# Side-chain replacements in a minibinder against a Serratia fimbrial protein

Our target was a fimbrial protein from Serratia: MGQNMISLGGLLMTLLVASSWVGAAENFKLHGALVAEPCSLEAGDESIELDFGSVVDKYLYQHQRTNSKAFSLRLADCDTSLGKTVKISFGGVESLALPGLLALTDGSLAKGIAVGFETSAGQTLGLNAWSPREALINGDNTVALQAYIQAEPDAIANRNILLGTFYAIATFSLQYE

We began with this 66-residue minibinder: QRIATFLLIIRAPPSSYGDGKVEPVTEDQYKDLYAELKRITKDESEEVKEELKKEFEKIMKKMKEQ

Folding the sequences together gives this model.
Amino acid sequence: MGQNMISLGGLLMTLLVASSWVGAAENFKLHGALVAEPCSLEAGDESIELDFGSVVDKYLYQHQRTNSKAFSLRLADCDTSLGKTVKISFGGVESLALPGLLALTDGSLAKGIAVGFETSAGQTLGLNAWSPREALINGDNTVALQAYIQAEPDAIANRNILLGTFYAIATFSLQYE
Amino acid sequence: QRIATFLLIIRAPPSSYGDGKVEPVTEDQYKDLYAELKRITKDESEEVKEELKKEFEKIMKKMKEQ
């Protein structure tokens, strides 16, 4: 039997079909998945910068934490046929001294503090935990959240909170259902 | 279920008694933040890592413009 016709033609067709399927599937499915999400995050909201301003160590020694600073995620063009609810989780390096709070980045000058997250109702939202679900409406939705700075218990007890520039980095994830 | 993942960067100025301005991010701070990004995303897919890296670069560009 002539193996040359079947094997050569079949291999080329298989390679072309595999390449076309992978390429077409990636281009078509990837674009569809990116476009087909229940909501669009507003431009500039894909990454959020929180600026707590100046933190006063005297306030932390007296109250252990700052007041919460509100922020929000704007979800545009939501289609509730694609997803009726949303929940959010923050991921990052947990503070060893304050479980569930976000540790500062190693290059920070400030010491003895960590960043906490809350729902808008003030419910604690630990790192790597999911918020309660919120219902979506068709069109624009806002997920309201809060963040605060908390002093570590040992830093309070030893009076060695160090103020200075600090940074912290986290991921945040939206899960639709 | 659909999960979309993004970045949050938090910063504060040097002192409550100063003028409160946040300085532009330095090269050393950039490196420290990037190392932290790699740590917190180590278990993500390569596609998510690349998307988060692009978002990180956008934020750093904005912080250097301050």

All the structures and binding outcomes here were computed by a model, and none was measured.

## L52G

Each variant was made from the best design so far, which I'll call the template. L52, in the binder's second helix, only grazed target T171. With L52G, the binder was predicted to bind more loosely. Glycine made no lasting contact, and binder L33 lost target T105. Perhaps the leucine had been supporting the binder's own fold.

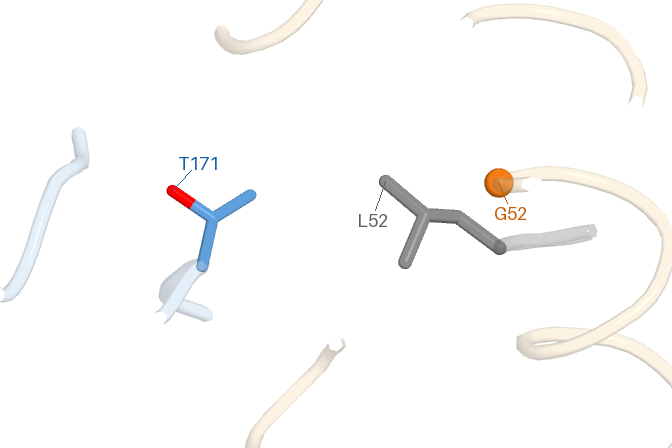
L52G beside target T171, with the old side chain gray, the new one orange and target residues blue. Dashes in these pictures mark polar contacts in a single prediction; the text follows the consensus of the predictions, so the two can differ.

## A4Y, F6V and L8I

On the binder's strand, A4, F6 and L8 made backbone hydrogen bonds to target L174, F172 and A170. F6 also lay against target L41, and L8 against I48, F90 and F117. Against the template, this variant was predicted to be weaker. The model could not place it reliably. Valine and isoleucine branch close to the backbone and may have fitted poorly, though the tyrosine could also have interfered.

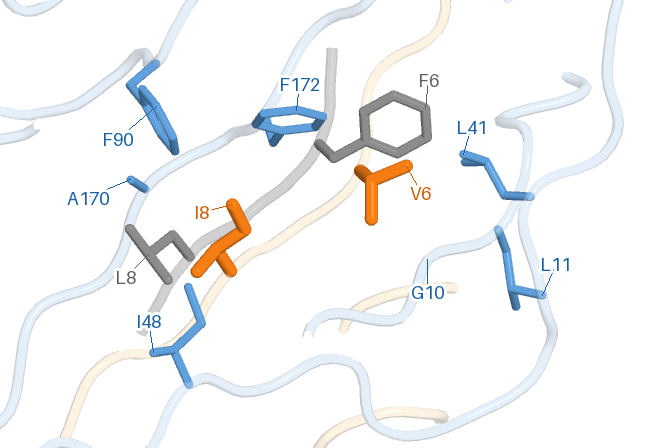
L8I and F6V among target L41, I48, F90, A170 and F172.

## L8R, D32G and E55D

Binder L8 sat among hydrophobic target residues. On the helices, D32 brushed target T105 and G107, and E55 rested on target E46. By the model's reckoning, this variant was a weaker binder than the template. R8 hydrogen-bonded to the backbone of target D45 but left F90 and F117, while G32 made only glancing contacts and D55 no steady ones. A charge probably suited that oily pocket badly.

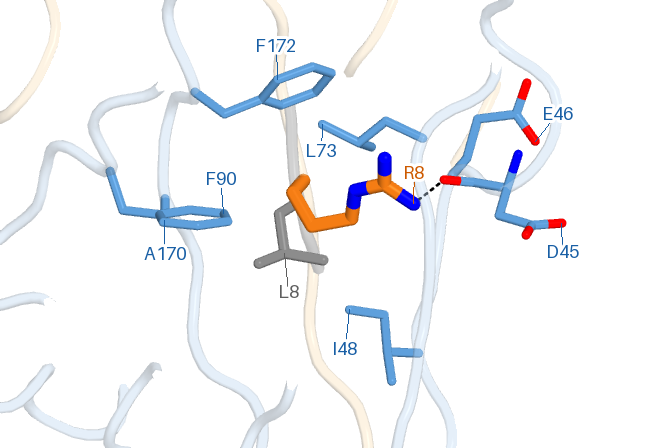
L8R with target D45, I48, F90 and F172.

## L33N and I40V

In the binder's first helix, L33 touched target T105, Y167 and I169, and I40 touched G92, I169, A170 and T171. Together, these replacements greatly increased predicted affinity, and the variant became the template. N33 hydrogen-bonded to target T105 and stayed against Y167 and I169. V40 gave up T171, and binder L37 and F56 left I169. A polar partner for threonine or a less crowded helix may have helped, but we cannot separate the two.

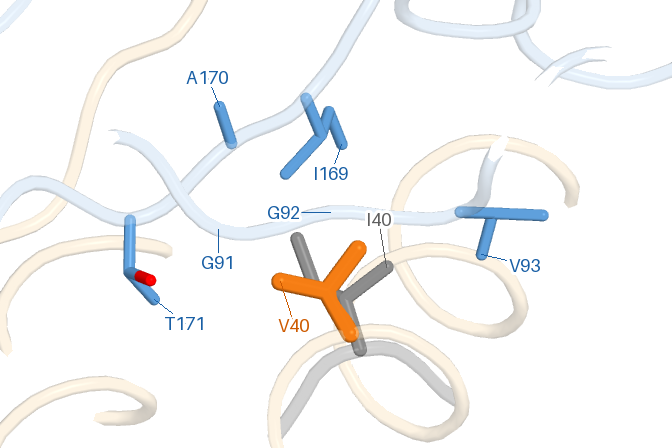
I40V with target G92, I169, A170 and T171.

## R11H

R11, on the binder's strand, formed a salt bridge with target E49 and leaned on Y167. Once R11H was made, the binder was expected to grip more loosely than the template. Histidine kept Y167 and the backbone bond to target L50, but the salt bridge disappeared, probably because histidine is shorter and mostly uncharged.

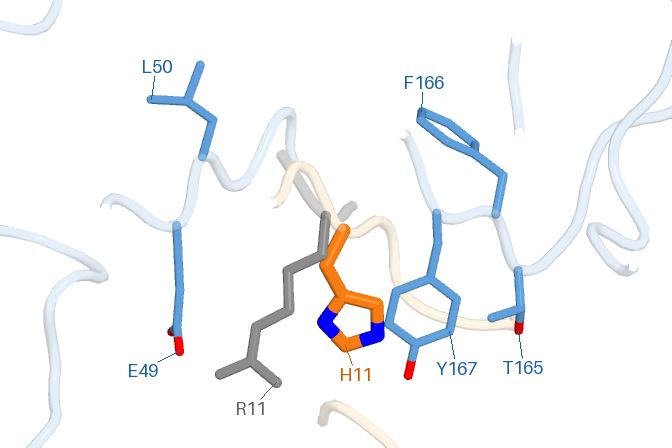
R11H with target E49, L50 and Y167.

## F6Y

In the template, the strand's F6 nestled against target L41, F172 and L174. With F6Y on the binder, computed affinity increased, and this replacement was carried forward. Tyrosine kept those contacts and also reached target E46. Its hydroxyl may have suited the polar rim of an otherwise hydrophobic site.

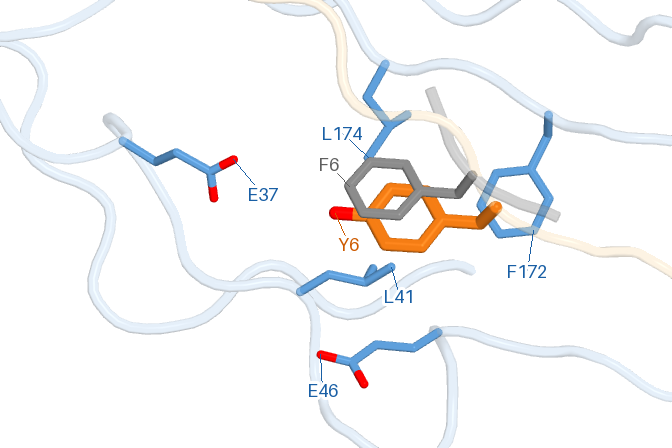
F6Y with target L41, E46, F172 and L174.

## P13A and V25D

Binder P13, on the strand, touched target G53, and V25, in a loop, touched target Y167. This pair was predicted to bind more loosely than the template. A13 only skimmed target D51 and G53, and D25 held no steady contact. Trading a hydrophobic neighbor of the Y167 ring for a charge was one plausible cost.

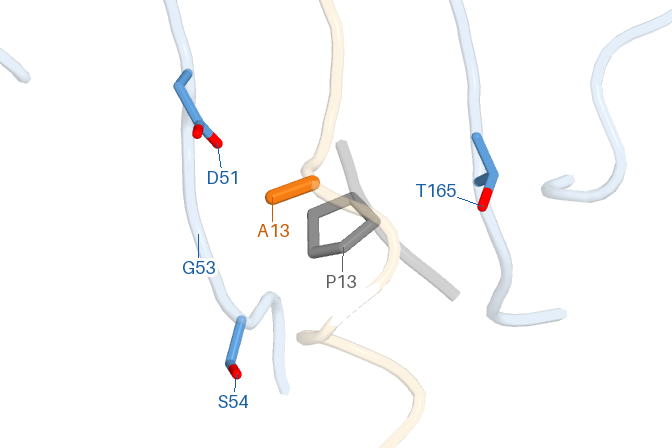
P13A with target D51, G53, S54 and T165.

## I10S and Q29Y

The strand's I10 reached among target L50, F52, V115 and F117, while Q29, in the binder's first helix, met target Y167. Next to the template, this variant was modelled as far weaker. No dependable arrangement emerged. Small, polar serine would probably have left the hydrophobic pocket unfilled, although the tyrosine may have contributed.

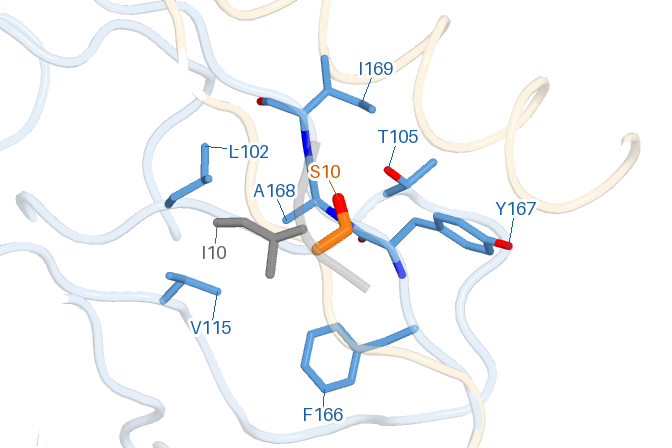
I10S, laid onto the earlier design's pose, with target L102, V115, F166 and A168.

## L8I, P13Y and M63K

Binder L8 touched target I48, L50, F90, F117, A170 and F172. P13 met target G53, and M63, in the second helix, met target E49 and Y167. By the model's reckoning, this variant was a far weaker binder than the template. The binder shifted: I8 gained target F71 but lost L50 and F117, Y13 made a backbone bond to G53, and K63 came away. Binder V25 and Q29 also left Y167, so the damage was probably spread across the interface.

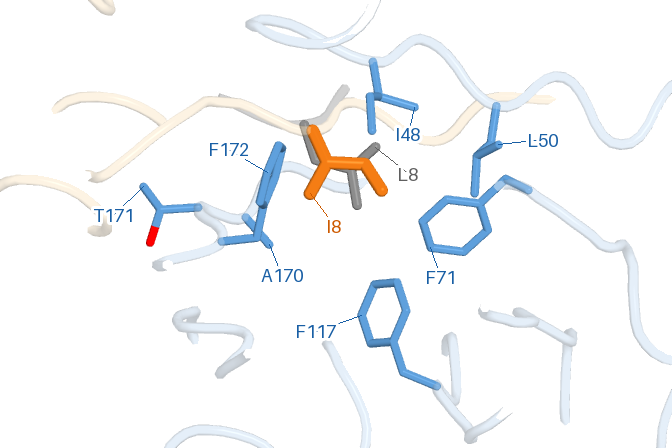
L8I with target I48, L50, F71 and F117.

## R11H on the Y6 template

Here binder R11 still paired with target E49, and its backbone bonded to L50 and F52. Within this binder, R11H decreased predicted affinity. Histidine kept the backbone bonds and even hydrogen-bonded to E49. That suggested a neutral hydrogen bond was a poor substitute for the charge pair.

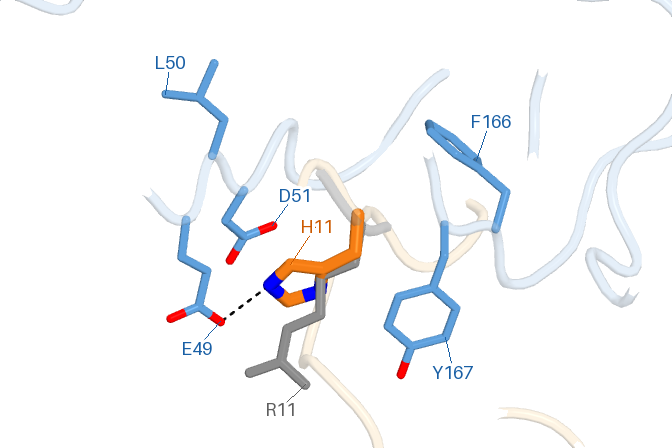
R11H with target E49, L50, D51 and Y167.

## T5Q, L7F and R11F

Along the binder's strand, T5 touched target T171 and hydrogen-bonded to S173, L7 paired with the backbone of target I48, and R11 held target E49. Once these replacements were made, the expected grip was far looser than the template's. The model found no convincing placement. Phenylalanine could not have kept the salt bridge, and extra bulk at positions 5 and 7 may have added strain.

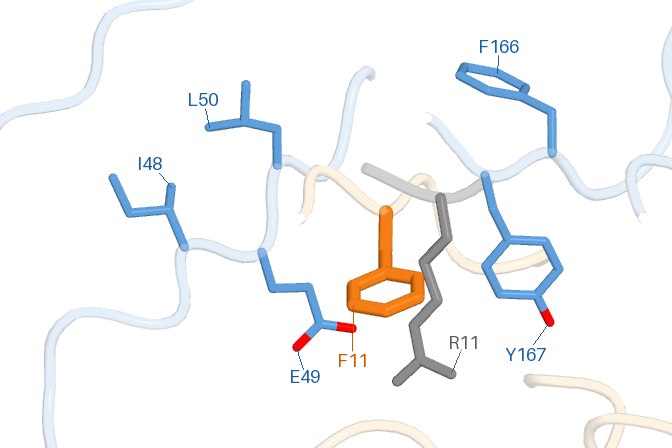
R11F with target E49, L50 and Y167.

## Q29A

Q29, in the binder's first helix, lay against target Y167. With Q29A, computed affinity fell relative to the template. Alanine still touched that ring, but binder V25 no longer did. The longer glutamine may have helped organize the binder around it.

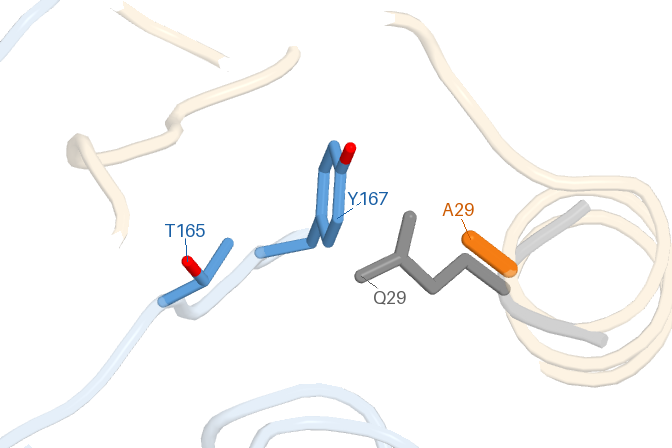
Q29A with target T165 and Y167.

## I10G and E36N

Binder I10 occupied its hydrophobic pocket. E36, in the first helix, touched target T105 and I169, close to the like charge of target D106. This variant was predicted to bind far more loosely than the template, and its position was uncertain. Any relief of repulsion was probably outweighed by emptying the pocket, much as with serine earlier.

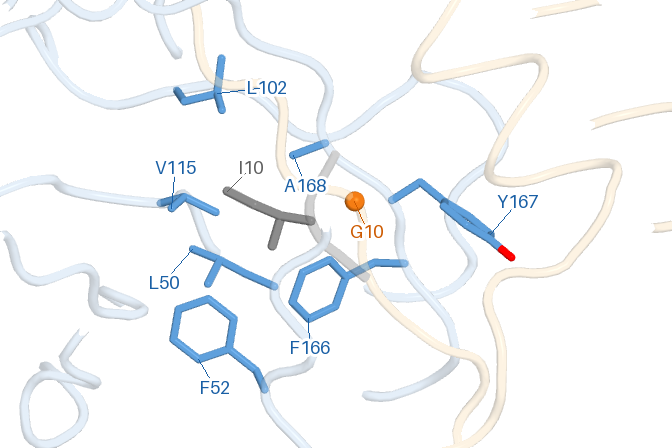
I10G, laid onto the earlier design's pose, with target L50, F52, V115 and A168.

## A12G, P13A and P14S

Toward the end of the binder's strand, A12 touched target F166 and bonded to its backbone, P13 met target G53, and P14 grazed target G164 and T165. Against the template, this variant was predicted to be stronger, and it became the new template.

G12 kept the backbone bond. A13 now paired with the backbone of target G53 and V55, and S14 with that of L162 and G164. Binder R11 gained a salt bridge to target D51, although N33 lost its hydrogen bond to target T105. Proline has no backbone NH to donate, so removing the prolines plausibly let the strand pair further, but no single replacement can take the credit.

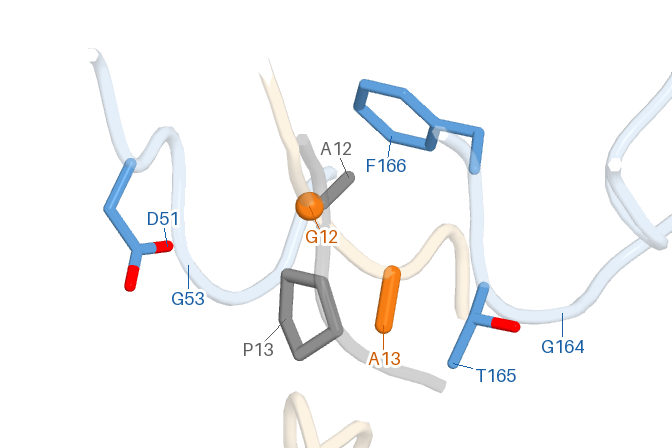
P13A and A12G, with the old binder laid onto the new pose, beside target G53, G164, T165 and F166.

## A4V

Binder A4 met target L174 through a backbone hydrogen bond alone. By the model's reckoning, A4V was about as good a binder as the template, which stayed unchanged. Valine kept that bond. Elsewhere, binder G20 gained a bond to target S54, and L7 lost one to target E46. The backbone seemed to do the work at position 4.

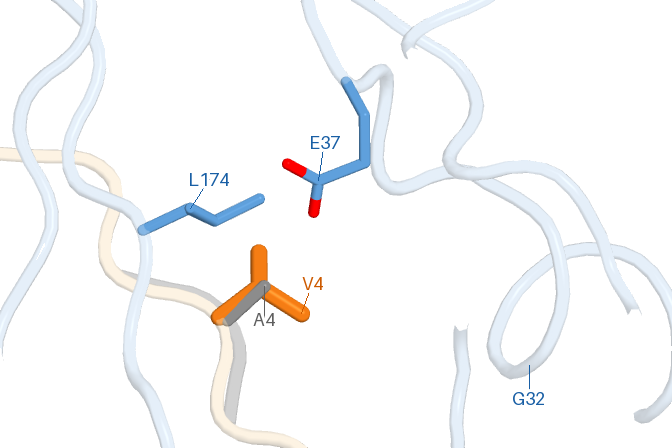
A4V with target G32, E37 and L174.

## G12Y and R39N

Binder G12 paired with the backbone of target F166, and R39, in the first helix, formed a salt bridge with target D106. These replacements sharply decreased predicted affinity. The binder sat in a different pose, with Y12 against target L41, E46 and F172, the site Y6 had occupied, and N39 without a steady partner. The new ring may have been too large for its original place, and the lost salt bridge may also have mattered.

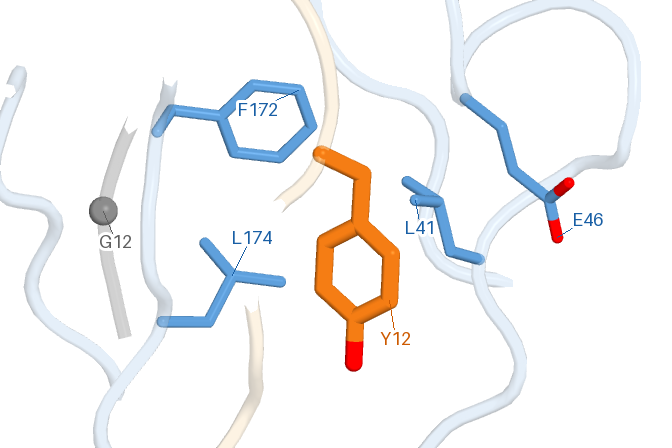
G12Y, with the old binder laid onto the new pose, beside target L41, E46, F172 and L174.

## L8F, Q29L and E47R

Binder L8 filled the pocket by target F90 and F117. Q29 hydrogen-bonded to target T165 and touched Y167, while E47, in the second helix, had no stable contact. Once these replacements were made, the binder was expected to grip far more loosely than the template. There was no trustworthy pose to explain why. Phenylalanine might have overfilled the pocket, and leucine could not have made glutamine's hydrogen bond.

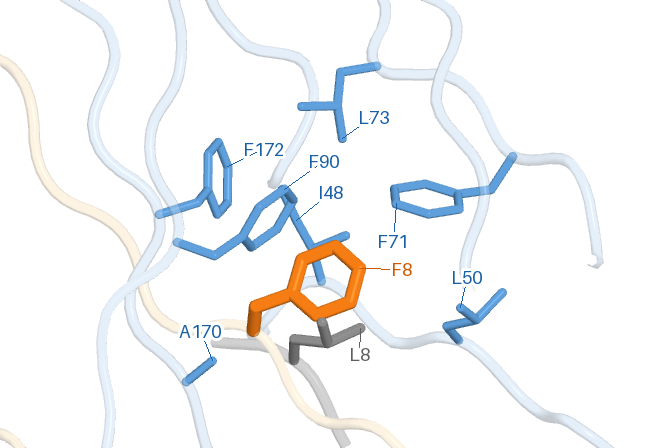
L8F with target I48, L50, F90 and F172.

## What this target wants from a binder

The best design carried F6Y, A12G, P13A, P14S, L33N and I40V. Its interface was confidently modelled, and it was predicted to bind far better than the starting design.

Here is its sequence: QRIATYLLIIRGASSSYGDGKVEPVTEDQYKDNYAELKRVTKDESEEVKEELKKEFEKIMKKMKEQ

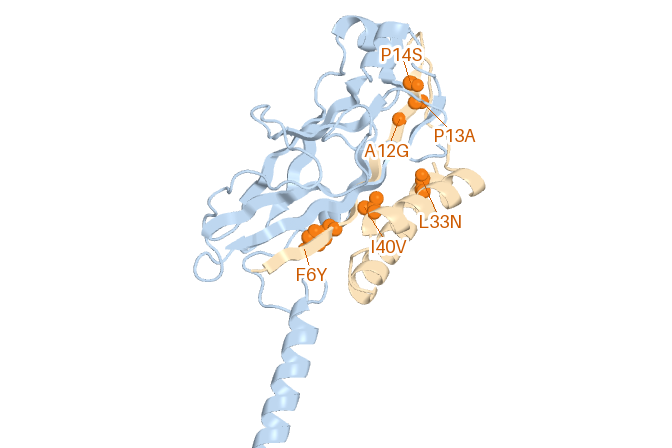
The whole final complex, with the target pale blue, the binder pale orange and side chains that differ from the start as orange spheres.

So what should you take away? The predictions favored a long binder strand that paired with target backbone on both sides, along E46 to D57 and G164 to Y176. They favored tyrosine at binder position 6, leucine at 8 and isoleucine at 10 for the hydrophobic sites, and arginine at 11 facing target E49 and D51. Small residues without proline, taken as a group, suited positions 12 to 14, and position 4 accepted alanine or valine. On the helices, they favored glutamine at 29 by target Y167, asparagine at 33 together with valine at 40 over target I169, and leucine at 52 despite its minimal contact.

The predictions argued against giving up the charge at binder position 11 or thinning the contacts around target Y167. They also disfavored variants with a charged, beta-branched or aromatic residue at 8, a tiny one at 10 or a bulky one at 12, though those replacements always came with others and their individual costs remained an inference.